Editing a nanobody against an ABM domain protein

The surface this nanobody covers is made of a helix, a proline-rich loop and the strand that follows it. It belongs to an ABM domain-containing protein from Solirubrobacterales. Nothing here was measured: structures and outcomes alike come from computation.

Target sequence: MYAVVRSYSGQGASEVFDLIEQKAKDVESLLSGVPGFVSYTAVRRDDGGVTVTVCKDKAGTDESTRRAAEFVKENASAPGNPPAITEGDAVVQFSS

Starting nanobody: DVQLVESGGGLVQAGGSLRVSCAASGRTDSIIFTGWFRQAPGKEREFVAAILVEYGITYYADSVKGRFTISRDSAKNTVYLQMNSLKPEDTAVYYCAAMARSPLGGGNAYTSKWYWGQGTQVTVSS

A model of the two together, with the target as the first chain:
Amino acid sequence: MYAVVRSYSGQGASEVFDLIEQKAKDVESLLSGVPGFVSYTAVRRDDGGVTVTVCKDKAGTDESTRRAAEFVKENASAPGNPPAITEGDAVVQFSS
Amino acid sequence: DVQLVESGGGLVQAGGSLRVSCAASGRTDSIIFTGWFRQAPGKEREFVAAILVEYGITYYADSVKGRFTISRDSAKNTVYLQMNSLKPEDTAVYYCAAMARSPLGGGNAYTSKWYWGQGTQVTVSS
């Protein structure tokens, strides 16, 4: 499995997380449709936050980055900084 | 590992247009986003525009939306910022920026790192 961490900070980051919370069902539909989608978590901070997406492979997480960028472009009133990217093999993953 | 060279800055009258360019070299295959930031005298550097390279998705600061257009020539590894309807408040040093993957050591792990050009001056006179 492969994971991508998208970190949003600075200009526009707070609005990104406002949108994720307000449109959570749309975000779920958007990302669960990615081939090989496994999981998504959005962690909010005071000024922005972090999202973690896990897919079966890198092609899936790359597609999730594209869909996330399009979601922000289509919904944000004032688009801001692009996210910082950290990615790699998901060497341990489990949930209850 | 990524070098960025800006060109095309200059002096222009309010209401005018200017196009700045940025040529990338080095690890250009690792670039995720490329774009522009600017810094006016006495102010902090602020985001202007960016492209998600693989998919062509564009981002704009609210202050430039509708007036500036970012584009990229993938064959030349060059990003352009077309600046129209320029205002005196657009006066700044414009920095080309690229976010590129950087290895985190072994395996398939990567993080992103911003690389910066030296900047090109844009001056809009009233």

Numbering runs sequentially along each chain, without an antibody scheme. At the start, the binder's CDR2 loop lies against the target's helix around Arg66 and Ala69, while CDR3 follows the target's strand from Ala84 to Asp89. Each trial edits the baseline, the best design so far, and is compared with it. Edited residues are always the binder's.

Would the binder bind better or worse after Y59F, L104M and S112R?

Prediction: Worse. The variant cannot be placed reliably. In the baseline, Tyr59 rests on the target's Ala69, Leu104 grazes its Thr86, and Ser112 hydrogen-bonds to the backbone of its Ile85. Arginine may be too long for serine's place, but the edits cannot be separated.

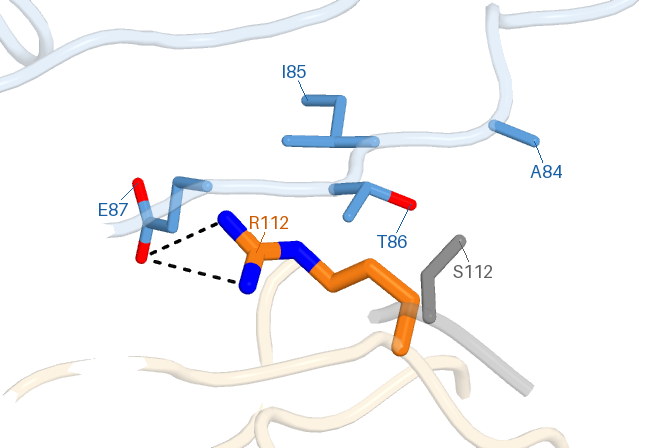
S112R beside the target's Ile85 and Thr86, with the old side chain gray, the new one orange and target residues blue. The close-ups each come from a single predicted structure, whose polar contacts are dashed; the discussion ignores those that don't recur across predictions.

What would you expect I32L and Y55W to do to binding, if anything?

Prediction: Probably strengthen it. In CDR1, Leu32 has less contact with the target's Ile85 than isoleucine did. In CDR2, Trp55 keeps tyrosine's place against the target's Arg66, where a broader ring may suit the flat, charged group. The binder's Thr58, Tyr59 and Lys65 gain hydrogen bonds, and its Glu54 no longer crowds the target's like-charged Asp62. Both edits are kept.

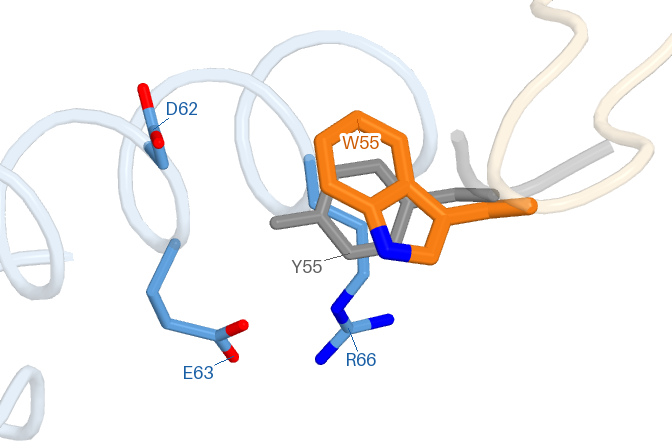
Y55W with the target's Asp62, Glu63 and Arg66.

Judge the variant with L52I and Y110L: does binding to the target drop?

Prediction: Yes, it drops steeply. No dependable binding position emerges. Leu52 only brushed the target's Ala69, while Tyr110 lay against its Glu87 and paired with it backbone to backbone. Leucine could keep that pairing, so the lost ring or the altered branching at 52 may be responsible.

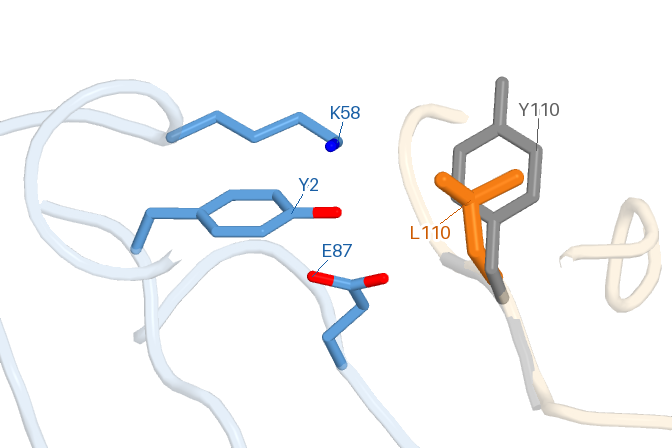
Y110L with the target's Tyr2, Lys58 and Glu87.

Is binding preserved, improved or reduced following Y59V and S112N?

Prediction: Greatly reduced. The binder's placement becomes uncertain. Tyr59 had lain against the target's Ala69, Lys73 and Pro79 and hydrogen-bonded to the Ala69 backbone. Valine has neither the reach nor the hydroxyl for this, and asparagine may fit poorly where Ser112 met the target's strand.

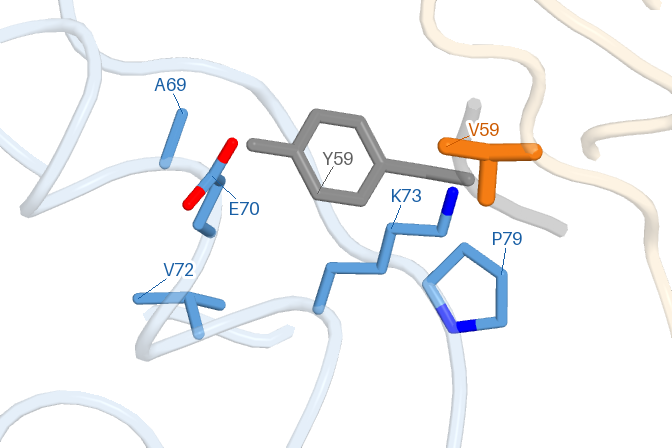
Y59V with the target's Ala69, Lys73 and Pro79.

Would the binder fare better or worse after L32R, R101P and Y110A?

Prediction: Much worse, apparently. There is no trustworthy model of the complex. Leu32 contributed little contact, but Arg101 made salt bridges with the target's Asp62 and Glu87, and Tyr110 leaned on Glu87. Proline may distort CDR3, while alanine strips away a ring.

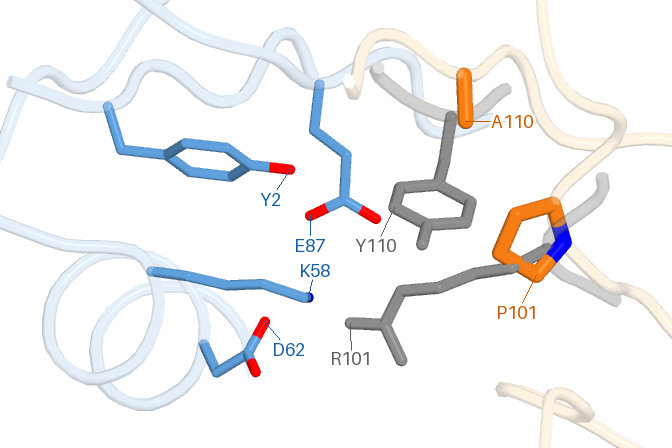
Y110A and R101P with the target's Lys58, Asp62 and Glu87.

What should R101L, G106S and W114Y do to the strength of binding?

Prediction: Probably strengthen it greatly. Leu101 gives up the salt bridges, escapes the target's like-charged Lys58 and settles on its Ile85, a plausible hydrophobic match. Position 106 has no lasting contact before or after, and Tyr114 just reaches the target's Asn81 where tryptophan lay on Pro82. The binder's Phe37 now meets Asn81, and its Ala50 and Leu52 meet Pro82. The edits share the credit and are all kept.

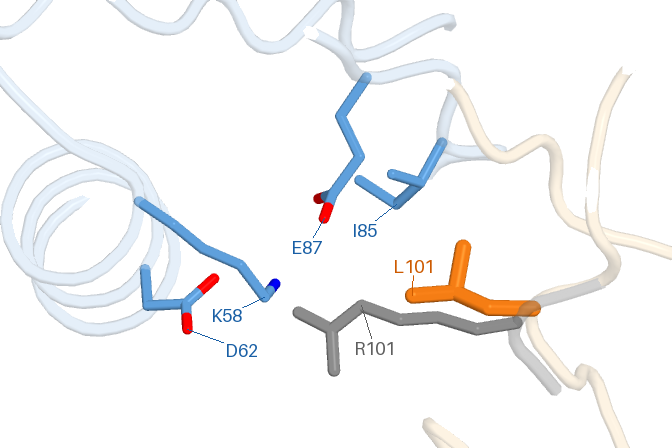
R101L with the target's Lys58, Asp62, Ile85 and Glu87.

Consider L104R, T111G and S112N together: does binding drop?

Prediction: Yes, it drops sharply. The binder finds no clear seat. Leu104 was marginal, but Thr111 hydrogen-bonded to the target's Thr86, and Ser112 to its Ile85 backbone. Losing neighbouring hydroxyls, with glycine's added flexibility, may loosen CDR3 from the strand.

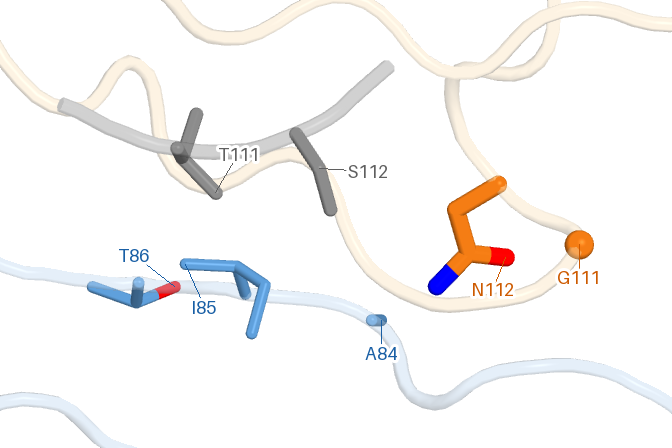
S112N and T111G, laid onto the baseline's pose, with the target's Ala84, Ile85 and Thr86.

Is binding preserved, improved or reduced with T58V and Y110R?

Prediction: Much reduced. Val58 keeps the backbone hydrogen bond to the target's Lys73 but lacks threonine's hydroxyl for the side-chain bond, which may be costly. Arg110 keeps the backbone pairing with the target's Glu87 and leans on it, yet forms no salt bridge. The binder's Phe37 also loses the target's Asn81.

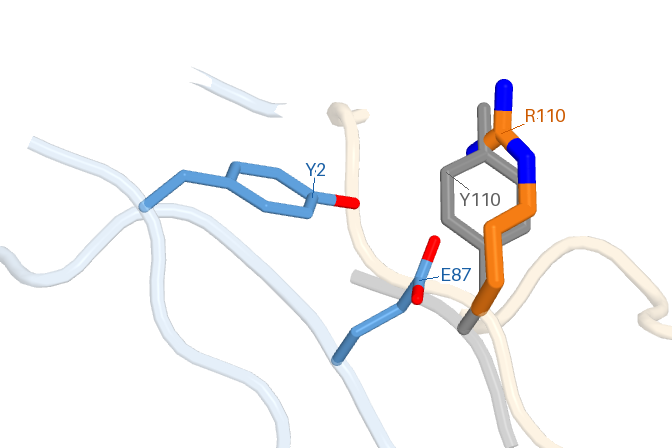
Y110R with the target's Tyr2 and Glu87.

Would binding be better or worse after F33T and S102V?

Prediction: Better. Thr33 touches the target's Pro82 as phenylalanine did, and position 102 remains without a regular partner. The binder's Thr111 gains a hydrogen bond to the target's Ile85 backbone. The edited residues' own contacts do not explain the gain. Both edits join the baseline.

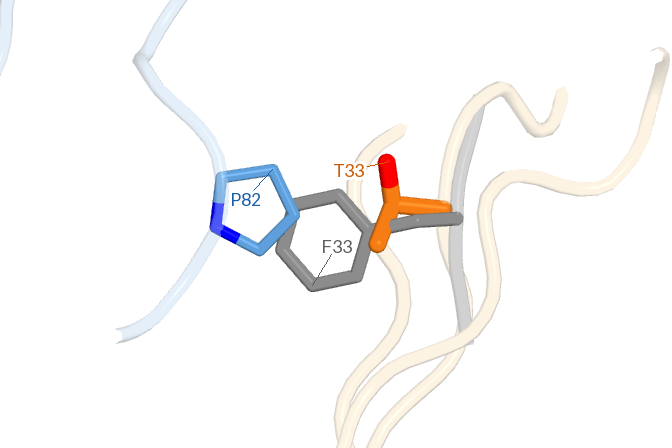
F33T with the target's Pro82.

What effect, if any, would you expect from Y59N and Y114G?

Prediction: Probably much weaker binding. No convincing arrangement is found. Tyr59 had bridged the target's helix and loop, touching Ala69, Val72, Lys73, Pro79 and Pro82, while Tyr114 hydrogen-bonded to its Asn81. Asparagine is polar but probably too short to span that space, and glycine offers no side chain.

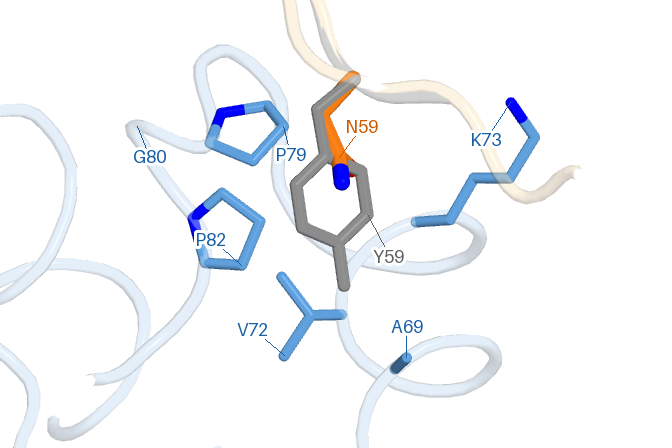
Y59N, laid onto the baseline's pose, with the target's Ala69, Val72, Lys73, Pro79 and Pro82.

Judge the variant with T58L and A109M: does binding drop?

Prediction: Yes, it falls a long way. Leu58 loses both side-chain and backbone hydrogen bonding to the target's Lys73. Met109, like alanine, only skims the target's Glu87 and Gly88. As with valine, a nonpolar residue at 58 seems a poor partner for lysine.

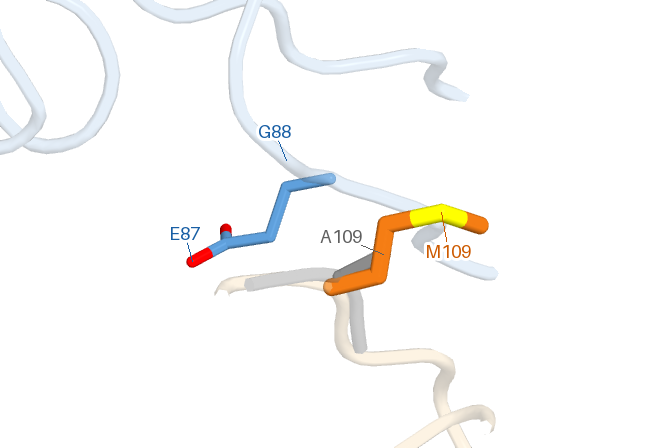
A109M with the target's Glu87 and Gly88.

Is binding preserved, improved or reduced following T33V, M99L and T111E?

Prediction: Heavily reduced. Val33 loses hold of the target's Pro82, and in CDR3, Leu99 touches Pro82 where methionine reached Pro83 and Ala84. Glu111 loses threonine's hydrogen bonds to the target's Ile85 and Thr86. A long acidic side chain may be ill suited to this already acidic strand.

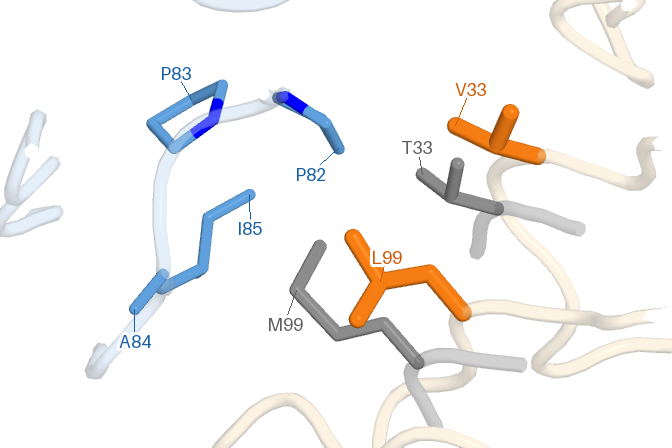
M99L and T33V with the target's Pro82, Pro83 and Ala84.

Would the binder do better or worse with L52A and S112D?

Prediction: Far worse. Its position on the target is left in doubt. Alanine shortens a side chain that rested on the target's Pro82. Aspartate, ordinarily unable to donate a hydrogen bond, replaces the serine hydroxyl that met the target's Ile85 backbone. Either could account for the loss.

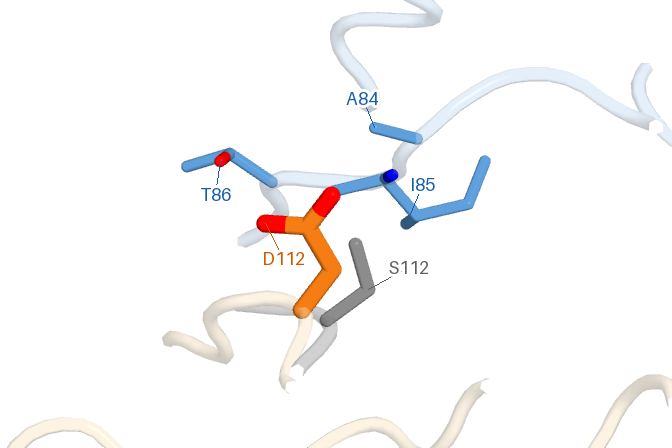
S112D, laid onto the baseline's pose, with the target's Ala84, Ile85 and Thr86.

What would you expect D29S and L52Y to do to binding?

Prediction: Probably strengthen it. Position 29, in CDR1, has no persistent contact either way. Tyr52 keeps leucine's contact with the target's Pro82 and also reaches Ala69, which the binder's Tyr59 stops resting on. Aromatic rings stack well on proline, so this is a plausible source of the gain, though removing a charge at 29 could help too. Both edits are carried forward.

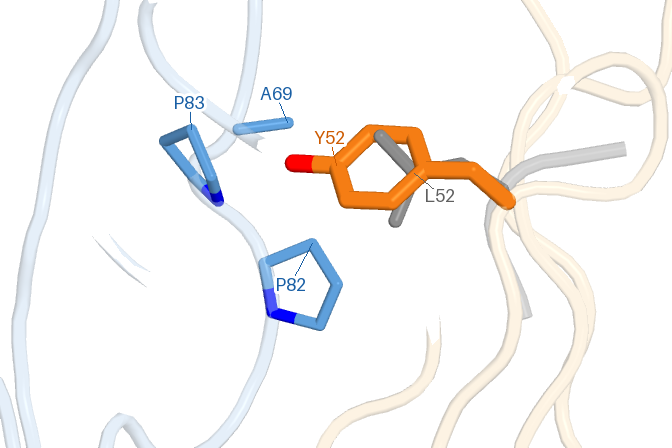
L52Y with the target's Ala69, Pro82 and Pro83.

Consider A50R with A109N: does binding to the target drop?

Prediction: Yes, it drops. Arg50 stays on the target's Pro82 and adds a hydrogen bond to the Gly80 backbone, while Asn109, reaching further than alanine, bonds to the target's Asp89 backbone. However, the binder's Thr33 and Phe37 lose their contacts with the loop. Arginine's bulk may displace them at a cost the new bonds cannot repay.

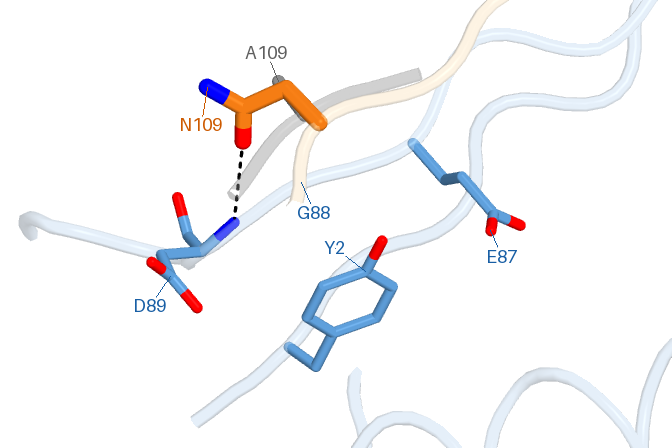
A109N with the target's Glu87, Gly88 and Asp89.

Is binding preserved, improved or reduced after Y59T, L101F and Y114F?

Prediction: Markedly reduced. Thr59 still touches the target's Lys73 and Pro79 but loses Val72, Pro82 and the hydrogen bond to Ala69. Phe101 keeps the target's Ile85 and adds Glu87, while Phe114 loses tyrosine's light contact with the loop. The shortened side chain at 59 is the likeliest cause.

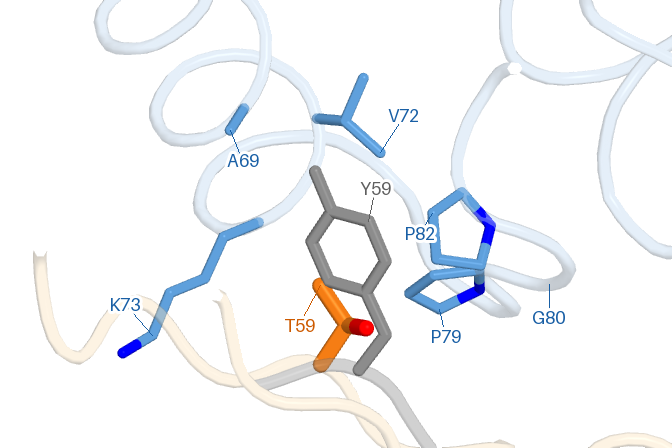
Y59T with the target's Ala69, Val72, Lys73, Pro79 and Pro82.

Would the binder bind better or worse after Y52P and L101T?

Prediction: Much worse, apparently. The complex cannot be modelled with any certainty. Proline removes the aromatic ring spanning the target's Ala69 and Pro82 and may bend CDR2. Threonine offers the target's Ile85 less hydrophobic surface than leucine.

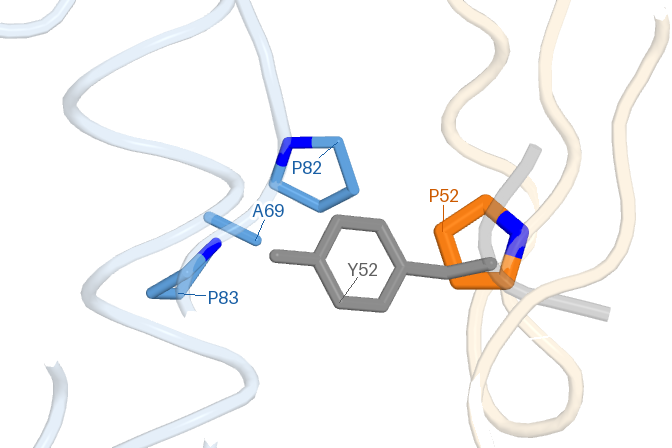
Y52P with the target's Ala69, Pro82 and Pro83.

What should T58N and N108G do to binding, if anything?

Prediction: Probably nothing. Asn58 keeps threonine's hydrogen bonding to the target's Lys73, consistent with a need for polarity there. Gly108 retains the backbone bond to the target's Tyr2 but loses asparagine's contacts with Asp89. These may matter little, unless the edits offset each other. The baseline stays.

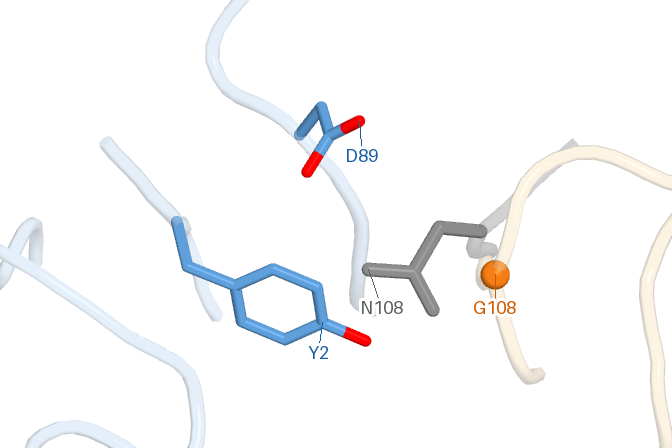
N108G with the target's Tyr2 and Asp89.

The best design overall carries D29S, I32L, F33T, L52Y, Y55W, R101L, S102V, G106S and W114Y. It is predicted to bind far better than the start, with a confidently modelled interface.

Final nanobody: DVQLVESGGGLVQAGGSLRVSCAASGRTSSILTTGWFRQAPGKEREFVAAIYVEWGITYYADSVKGRFTISRDSAKNTVYLQMNSLKPEDTAVYYCAAMALVPLGSGNAYTSKYYWGQGTQVTVSS

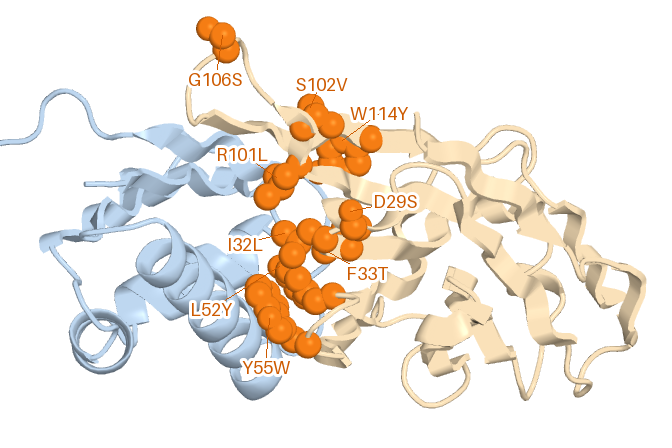
The whole final complex, with the target pale blue, the binder pale orange and side chains that differ from the start as orange spheres.

What does this target want from a binder? Since edits always came in groups, each preference is an inference. Along the helix and loop, the predictions favor aromatic side chains: the binder's Trp55 on the target's Arg66, Tyr52 across Ala69 and Pro82, and Tyr59 between Val72, Lys73 and the prolines, hydrogen-bonded to the Ala69 backbone. The framework residues Phe37 and Phe47 cover the target's Asn81. Binder position 58 suits a small polar residue, threonine or asparagine, facing the target's Lys73.

Along the strand, the predictions favor leucine at binder position 101 against the target's Ile85, Tyr110 pairing with the Glu87 backbone, and the small hydroxyl side chains of Thr111 and Ser112 bonding to Ile85 and Thr86. They argue against replacing Tyr59 or Tyr110, shrinking 52, making 58 nonpolar, crowding 50, and putting larger or charged residues at 111 or 112.